Reading a nanobody interface on the copper chaperone PCu(A)C

Methionine is the residue that gives this site its character. Several of these long, flexible, sulfur-bearing side chains sit together on neighbouring strands, with arginines and prolines in the loops beside them. The target is the copper chaperone PCu(A)C from Leptospira idonii, a member of a bacterial protein family that handles copper. The binder is a nanobody, a single antibody domain that reaches its target mainly through three loops, CDR1, CDR2 and CDR3. All structures here are computed, and every change in binding is a model's prediction, not something anyone has observed.

Target: MREKANSHFPIIFMRVLLFQKINITNLTILLLFQVNLFFSCTKETGREKEEGAIVADLWMRPRPPGVRMVSIYGKIQNNGSYERKILSWQSSSFSSLEMHESKLDEKGIMRMKEIPLPVVLPVGESNWEPGSTHIMGIGAVSEKEEEAFLEVQWEDGKKSVWKVEIRK
Starting binder: EVQLQASGGGLVQAGGSLRLSCAASRSILSFINLGWYRQAPGKQRELVASIALDGETYYPDSVKGRFAISRDNAENTVYLQMNSLKPEDTAVYYCNTVDFWMRQFWGQGTQVTVSS

The predicted pose of the binder on its target:
């Protein structure tokens, strides 16, 4: 988080002051005028954050009776300037969550391999889809068919909550 | 295409034991869940055992303690050990797998008949 500073002068103010060789009387009048413009300009939009917002569109299929695992797929958009790292995650819907990748071996057999934490989320779109990378929900706590929420802790100490929709 | 071949059914006296086998045409590590279901005449198909990819098992109360599901990953085979069999265990037994896309695959049934 960079303090907008907060007290950032507009660079334009600095340039105007540096550019003008100054008569003191004229500077006083000009400065008062610029201060008024400065105060007017500082009352702008309210929402300042969102740089680096993560947008998740996740889904899972209904589980057959007695099945306590499910694959979670979807798209994750990292709108920031830097990759993000998932330090841990959890959900009240599952005993645990794991990231897995799928690949076919030389004999055409699908093999699953866990991707250990921290999980890297590159800048831009990540598409977790069947046959590639997915989240595995393990030890489902309810037989009821309902949406899940994943609580994500990022390496920078921030947290997110991702909704997982049921899609048929 | 996934093919499941169930075998090992037959006639057994009450109190006896029977072991069902289900051979899969693909690696059973490609499934998130393996299960056994049964259906008696005039009844709905019911789950009797399941085992998840991480090894967690589940049994309904009607068979808990008497039935045990297991798997042999090298042979791509799922087993159901049935002990202390009762006449009410008489049914057609079906093996089932669920893949990572949540698609279900079913084997042919094998008849288990428990005489009193």
């Amino acid at each position: 988080m960079r303090e907008k500073a907060n007290s950032h002068f507009p660079i334009i103010f600095m340039r105007v002051l540096l550019f003008q060789k100054i008569n003191i009387t004229n500077l006083t009048i000009l400065l008062l005028f610029q201060v008024n413009l400065f105060f007017s300009c500082t009352k702008e939009t309210g929402r300042e954050k969102e740089e680096g917002a993560i947008v998740a569109d996740l889904w899972m299929r209904p589980r057959p009776p007695g099945v306590r695992m499910v694959s979670i797929y979807g798209k994750i958009q990292n709108n920031g300037s830097y990759e993000r790292k998932i330090l841990s995650w959890q959900s009240s819907s599952f005993s645990s969550l794991e990231m897995h990748e799928s690949k076919l071996d030389e004999k055409g057999i699908m093999r699953m391999k866990e991707i250990p934490l921290p999980v890297v989320l590159p800048v831009g779109e990540s598409n977790w889809e069947p046959g590639s990378t997915h989240i595995m929900g393990i030890g489902a706590v309810s037989e009821k068919e309902e949406e899940a929420f994943l609580e994500v802790q990022w390496e920078d100490g921030k947290k997110s909550v991702w909704k997982v929709e049921i899609r048929k | 295409e996934v093919q499941l071949q169930a075998s090992g059914g037959g006639l057994v006296q009450a109190g006896g034991s029977l072991r069902l086998s289900c051979a899969a045409s693909r690696s059973i590590l490609s499934f998130i869940n393996l299960g056994w279901y049964r259906q008696a005449p005039g009844k709905q198909r019911e789950l009797v055992a399941s085992i998840a990819l991480d090894g967690e098992t589940y049994y309904p109360d009607s068979v808990k303690g008497r039935f045990a599901i297991s798997r042999d990953n090298a042979e791509n085979t799922v087993y159901l050990q049935m002990n202390s069999l009762k006449p009410e265990d008489t049914a057609v037994y079906y093996c089932n797998t669920v893949d990572f896309w949540m698609r279900q695959f079913w084997g042919q049934g094998t008849q288990v008949t428990v005489s009193s």

Residues are numbered sequentially along each chain. On the target, M69, M110, M112 and M136 lie in strands, while R61, R63, P64, P65 and R68 lie in loops. In the starting model, the binder's F100 (CDR3) rests against M112 and M136, and its backbone hydrogen-bonds to S71 and Y73. M102 (CDR3) lies along R61, R63 and V70. In CDR1, I32 meets M69 and M136, S27 meets I109, and N33 meets V67. In CDR2, E56 forms a salt bridge with R68. This binder is the first template. Each mutant is compared with the template of the moment and replaces it only if it is predicted to be better.

Problem: Could I trouble you to assess whether L29I+W101Y, in CDR1 and CDR3, turns this binder into a better or a worse binder?

Solution: Neither; it is predicted to stay comparable, and the template is kept. L29 only grazes the target's R111, and I29 loses even that. W101 leans on P130 while its backbone hydrogen-bonds to R61, and Y101 does both. Tyrosine is also aromatic, which probably explains why it can stand in for tryptophan here.

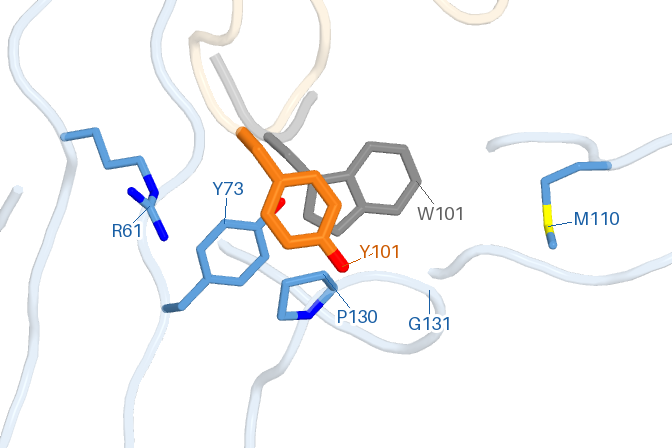
W101Y, drawn with target residues R61, Y73, M110, P130 and G131; the old side chain is gray, the new one orange and the target blue. Dashes in these pictures mark polar contacts in a single prediction; the text goes by what most predictions agree on, which may be fewer bonds.

Problem: How does A52V+D54L, a pair of mutations in CDR2, alter the way the binder recognises the target?

Solution: Recognition is predicted to worsen, so the template stays. V52 gains a firm contact with M69, which A52 only brushed. L54 leaves M69 for H100 and M112. Elsewhere, F100 trades M136 for M110, Y58 settles on R68, and E56 loses its salt bridge with R68. The new nonpolar contacts do not explain the decline. One possible reason is that D54L removes a negative charge near an arginine-rich site, but the two mutations are not separated.

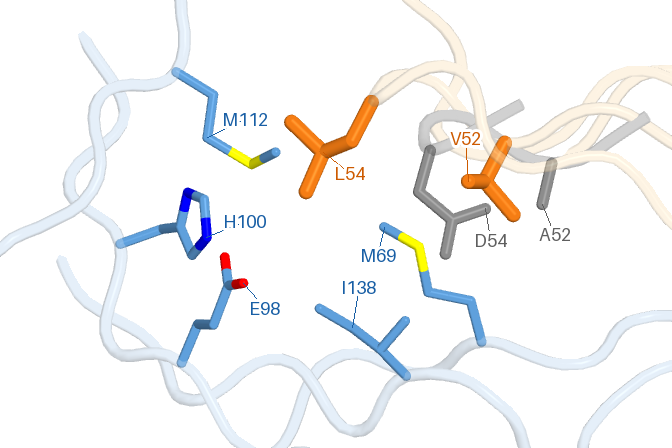
D54L and A52V, drawn with target residues M69, E98, H100, M112 and I138.

Problem: L53I+W101D changes one residue in CDR2 and one in CDR3. Does it help or hurt?

Solution: It is predicted to help, and both mutations enter the template. I53 presses against M69, where L53 made only slight contact. D101 gives up the hold on P130 and the backbone hydrogen bond to R61, keeping light contact with R61, Y73 and P130. The E56 salt bridge is lost too. An acidic side chain may suit the positive charge of nearby R61, though the pair shares the credit.

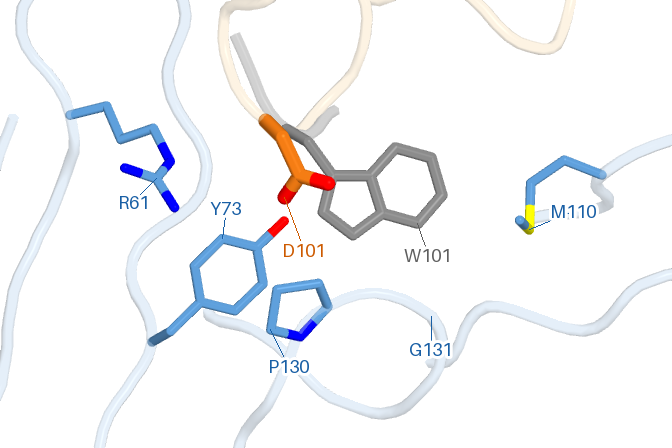
W101D, drawn with target residues R61, Y73, M110, P130 and G131.

Problem: Does the N33L+E56L mutant, altered in CDR1 and CDR2, show enhanced affinity over the template?

Solution: No, its predicted affinity is diminished, and the template is unchanged. L33 still touches V67, as N33 did, and residue 56 has no lasting contact before or after. The whole pose shifts, however. I32 loses V70 and M136, and I53 loses M69. In return, Y37 meets P65, F100 meets M110, and the side chain of D101 hydrogen-bonds to the backbone of G131. The shifted pose is probably a poorer fit, but the contacts do not say which mutation causes it.

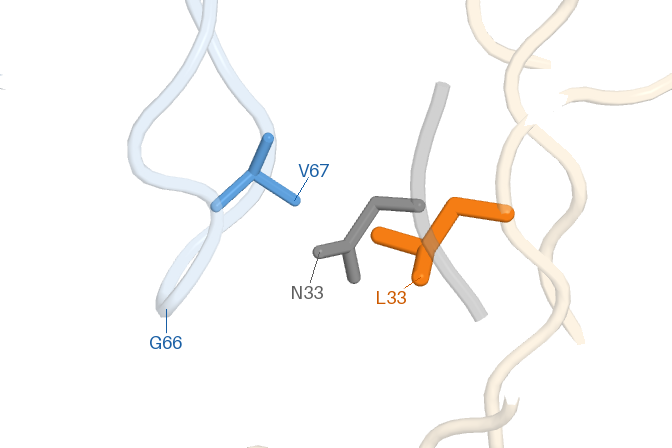
N33L, drawn with target residues G66 and V67.

Problem: Could I trouble you to assess whether L29Q, in CDR1, makes a better or a worse binder?

Solution: Neither; the prediction is comparable, and the template is kept. L29 lightly touches M110 and R111, while Q29 lightly touches R111 alone. With so little contact at stake, even a change from nonpolar to polar probably matters little.

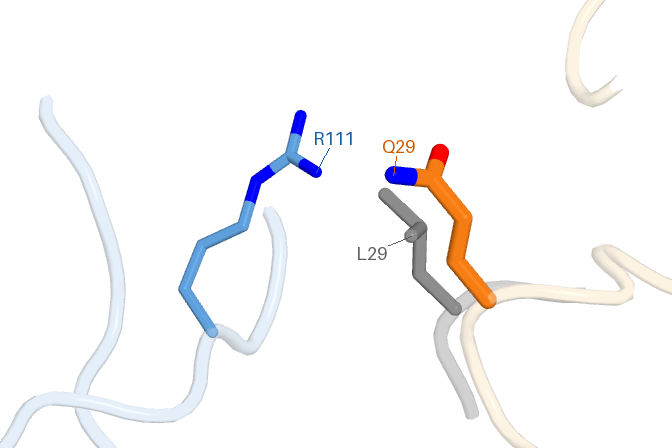
L29Q, drawn with target residue R111.

Problem: How does M102G, in CDR3, alter the way the binder recognises the target?

Solution: Recognition is predicted to worsen, and the template stays. M102 lies against R61, R63, P64 and V70, whereas G102 makes only passing contact with R61 and P62. I32 also loses V70 and M136. New contacts appear from Y37 to P65 and R103 to R61, along with a backbone hydrogen bond from F100 to S71, but they do not make up the difference. Glycine has no side chain to fill the space, which is the likely reason.

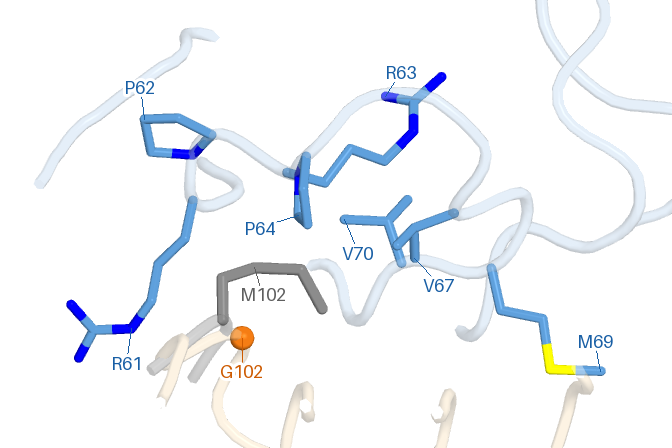
M102G, drawn with target residues R61, P62, R63, P64, V67, M69 and V70.

Problem: L29I+I53V makes two conservative changes, in CDR1 and CDR2. Does it help or hurt?

Solution: Neither, by prediction, so the template is unchanged. I29 now rests on R111, which L29 only skimmed. V53 holds M69 just as I53 does. Valine is slightly smaller than isoleucine but equally nonpolar, which may be why the contact survives.

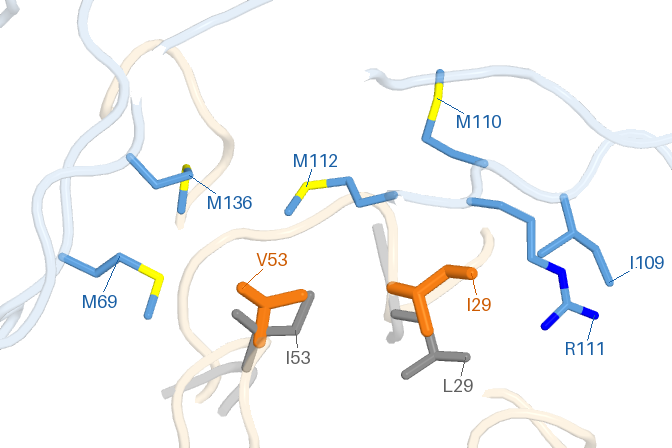
L29I and I53V, drawn with target residues M69, I109, M110, R111, M112 and M136.

Problem: Does the S30N+F100L mutant, changed in CDR1 and CDR3, show enhanced affinity over the template?

Solution: Yes, its predicted affinity is enhanced, and both mutations enter the template. S30 merely brushes M110, while the side chain of N30 hydrogen-bonds to that residue's backbone. F100 sits on M112 and M136, with a backbone hydrogen bond to Y73. L100 contacts S71, M110, M112 and H134, and its backbone bonds to S71 instead. L29 gains I109, and D101 gains a hydrogen bond to Y73, while I32 loses V70 and M136. Asparagine's longer polar side chain may reach what serine's cannot, but the gain belongs to the pair.

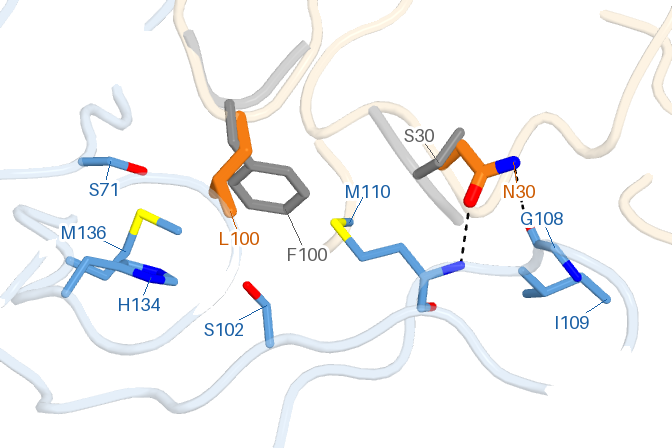
F100L and S30N, drawn with target residues S71, S102, G108, I109, M110, H134 and M136.

Problem: Could I trouble you to assess whether N30D+L100F, at the same two positions, makes a better or a worse binder?

Solution: A worse binder, by prediction; the template keeps N30 and L100. D30 loses the hydrogen bond and only skims M110. F100 returns to M112 and M136, giving up S71, M110 and H134 along with its backbone bond to S71. I32 regains V70 and M136, but S27 and L29 both lose I109. Aspartate is about the size of asparagine but charged, which may suit this spot less well. The share due to each mutation remains open.

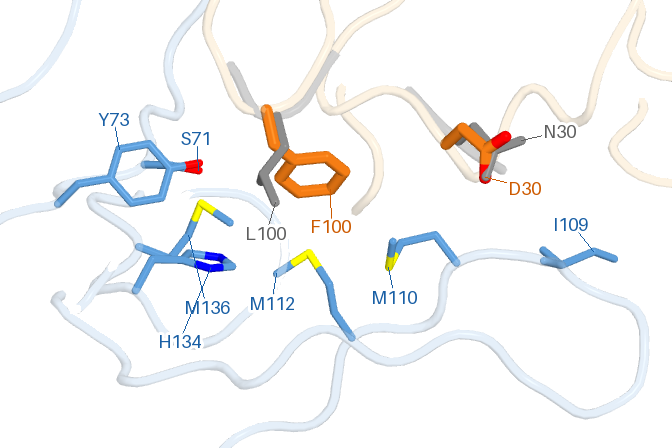
L100F and N30D, drawn with target residues S71, Y73, I109, M110, M112, H134 and M136.

Problem: How does S27G, in CDR1, alter the way the binder recognises the target?

Solution: Recognition is predicted to worsen, and the template is kept. S27 rests against I109, and G27 has no lasting contact with the target. No other contact changes, so the loss of serine's small side chain is the likely cause.

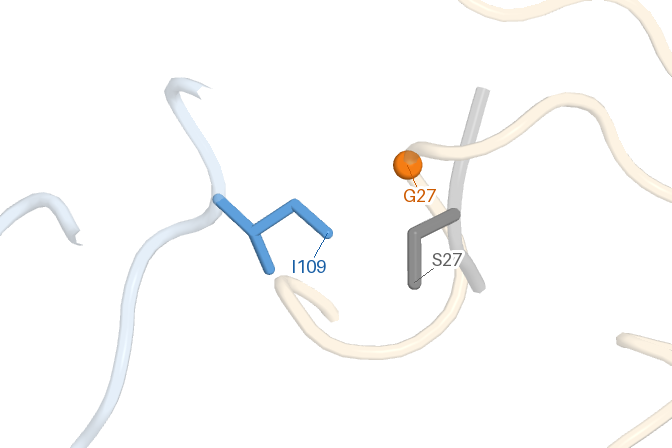
S27G, drawn with target residue I109.

Problem: N30V+M102W brings a nonpolar residue into CDR1 and a large aromatic one into CDR3. Does it help or hurt?

Solution: It is predicted to hurt badly, and the template stays. V30 cannot make N30's side-chain hydrogen bond to M110 and touches nothing steadily. W102 gathers many contacts, with R61, V67, M69, V70, S71 and Y73, plus a hydrogen bond to S71. Yet the pose shifts. S27 loses I109, N33 loses V67, and S50 loses its side-chain hydrogen bond to the backbone of G66. New contacts from Y37 to P65, L47 to G66 and N96 to P64 do not compensate. Tryptophan's bulk may force the shift, though N30V could contribute.

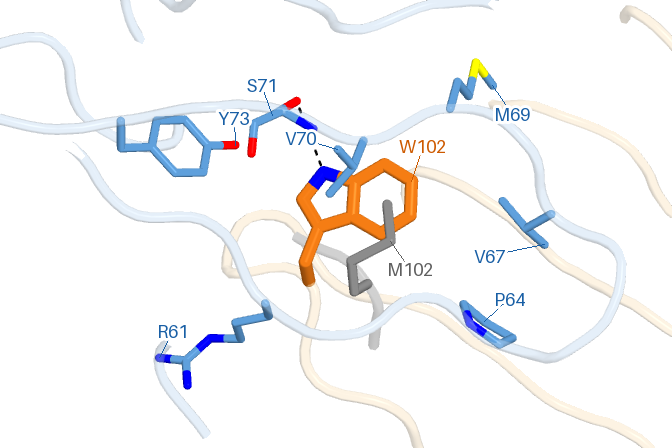
M102W, drawn with target residues R61, P64, V67, M69, V70, S71 and Y73.

Problem: Does the V98L+M102F mutant, with both changes in CDR3, show enhanced affinity over the template?

Solution: No, its predicted affinity is greatly diminished, and the template is unchanged. L98 keeps V98's contacts with P64 and V67. F102 leaves R61, R63 and P64 for M69, S71 and M136, keeping only V70. The pose shifts, costing S27 its contact with I109, I53 its contact with M69, and S50 its bond to G66. Y37 gains P65, and D101 gains P130 and a backbone hydrogen bond to Y73. A rigid ring probably cannot follow the path of methionine's flexible chain, but V98L may also play a part.

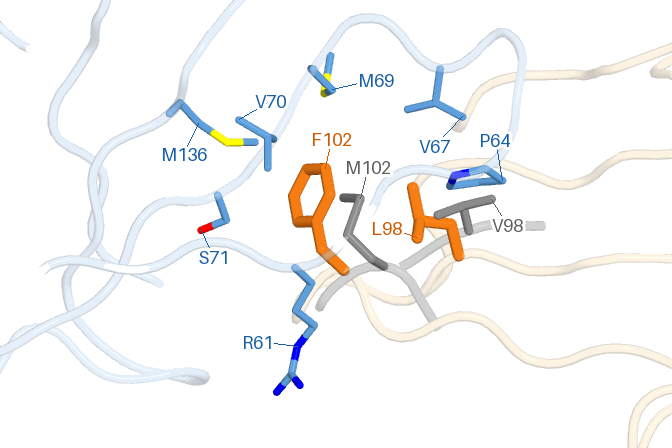
M102F and V98L, drawn with target residues R61, P64, V67, M69, V70, S71 and M136.

Problem: Could I trouble you to assess whether R103K, in CDR3, makes a better or a worse binder?

Solution: Neither; it is predicted to stay comparable, and the template is kept. Neither R103 nor K103 has a steady contact with the target. The mutation also preserves the positive charge, so little change is to be expected.

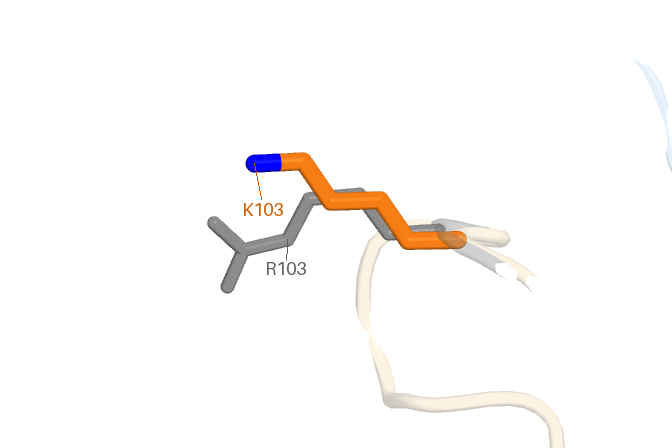
R103K, where no target residue is close enough to be drawn.

Problem: How does I32Y+N33L, at adjacent positions in CDR1, alter the way the binder recognises the target?

Solution: Recognition is predicted to worsen greatly, and the template stays. I32 sits on M69, whereas Y32 reaches M112 and M136 and hydrogen-bonds to S71. L33 keeps V67. The pose shifts again: S27 loses I109, I53 loses M69, and S50 loses G66. Gains from Y37 to P65, M102 to S71 and the backbone of L100 to Y73 fall short. Tyrosine is much larger than isoleucine and may displace the loop, but N33L cannot be ruled out as a cause.

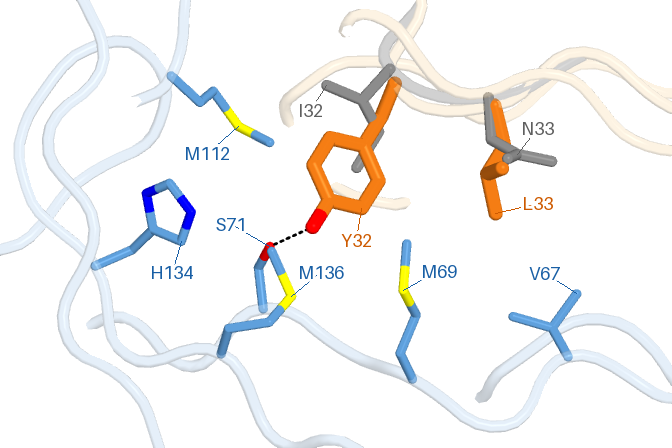
I32Y and N33L, with the old binder laid onto the new pose and target residues V67, M69, S71, M112, H134 and M136.

Problem: N33F+D54G alters CDR1 and CDR2. Does it help or hurt?

Solution: It is predicted to hurt badly, so the template is unchanged. F33 still meets V67, but G54 loses D54's contact with M69. In the shifted pose, the contacts of S27 with I109, I53 with M69 and S50 with G66 all disappear. Y37 gains P65, D101 gains P130, and M102 gains S71. Phenylalanine's extra bulk is one plausible cause and the loss of D54's side chain another.

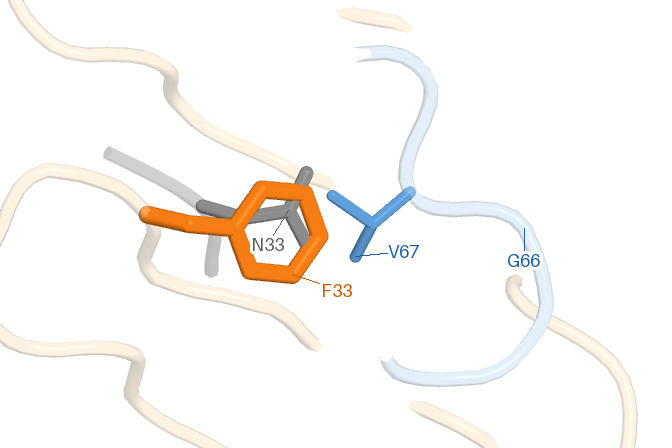
N33F, drawn with target residues G66 and V67.

Problem: Does the Y58V mutant, changed in CDR2, show enhanced affinity over the template?

Solution: Yes, its predicted affinity is enhanced, and V58 enters the template. Y58 only grazes G66, while V58 settles against R68. L47, a framework residue, also gains contact with G66. Valine's smaller size may allow a closer fit here.

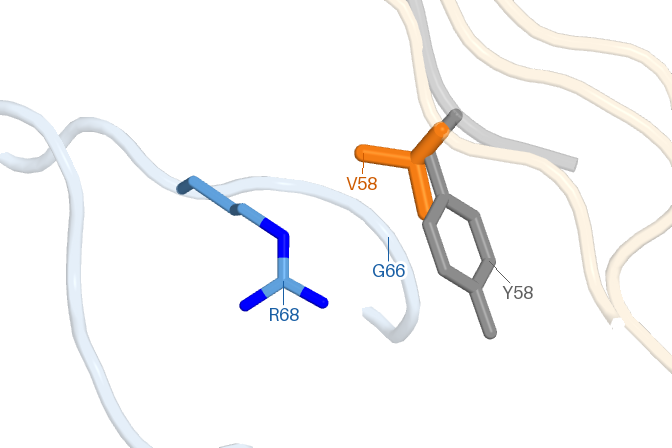
Y58V, drawn with target residues G66 and R68.

Problem: Could I trouble you to assess whether N30Y, in CDR1, makes a better or a worse binder?

Solution: A worse binder, by prediction; N30 stays in the template. Y30 finds L104 but gives up the side-chain hydrogen bond to the backbone of M110, and S27 loses I109. Tyrosine is probably too large to take asparagine's place.

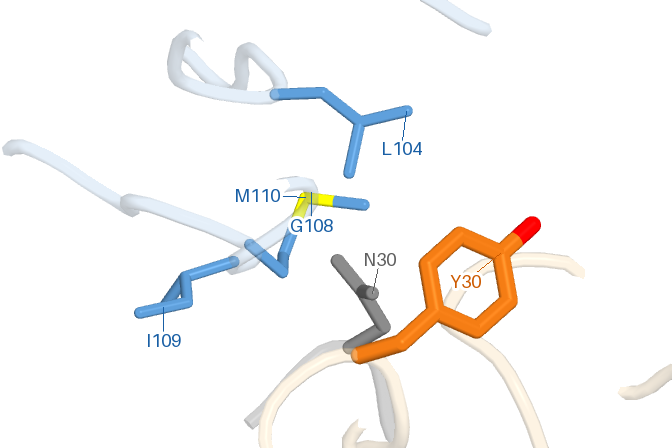
N30Y, drawn with target residues L104, G108, I109 and M110.

Problem: How does S27T+M102A, in CDR1 and CDR3, alter the way the binder recognises the target?

Solution: Recognition is predicted to worsen greatly, and the template is kept. T27 only skims I109, which S27 holds. A102 keeps R61 but loses R63 and V70. L100 also loses S71, while N30 gains I109 and M110, and Y37 gains P64. Alanine is probably too short to replace methionine, though S27T may add to the harm.

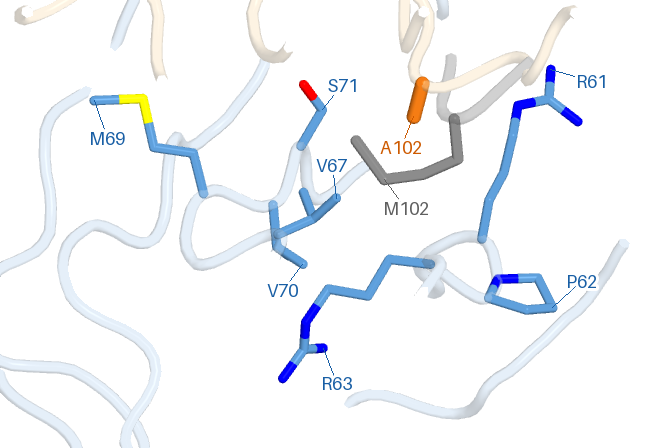
M102A, drawn with target residues R61, P62, R63, V67, M69, V70 and S71.

The best design overall is therefore the template that emerged from Y58V. It carries S30N, L53I, Y58V, F100L and W101D, and it is predicted to bind far better than the starting binder.

Final binder: EVQLQASGGGLVQAGGSLRLSCAASRSILNFINLGWYRQAPGKQRELVASIAIDGETVYPDSVKGRFAISRDNAENTVYLQMNSLKPEDTAVYYCNTVDLDMRQFWGQGTQVTVSS

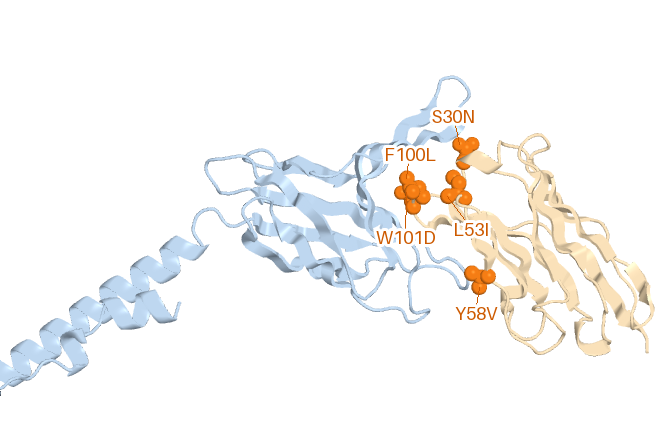
The whole final complex, with the target pale blue, the binder pale orange and the side chains that differ from the start shown as orange spheres.

What does this target want from a binder? The predictions favor a flexible, nonpolar side chain at 102, lying along R61, R63 and V70. Glycine alone is predicted to be worse, and alanine, phenylalanine and tryptophan all fail in company with other mutations. At 100, leucine suits the patch formed by S71, M110, M112 and H134 and looks preferable to phenylalanine, though position 30 changed each time as well.

At 30, asparagine's hydrogen bond to the backbone of M110 is worth keeping; tyrosine alone is predicted to be worse. Serine at 27 suits I109, and removing its side chain is costly. Small or medium nonpolar residues serve at 53, against M69, and at 58, against R68. An acid at 101 is favored near R61 and Y73, although it arrived together with L53I.

Isoleucine at 32, asparagine at 33 and aspartate at 54 are best left alone, since every mutant that changes them is predicted to be worse, always in combination. Positions 29 and 103 tolerate the changes tried and offer little leverage. Above all, avoid bulk that shifts the pose: a new side chain can collect many contacts of its own while the rest of the interface loses its hold.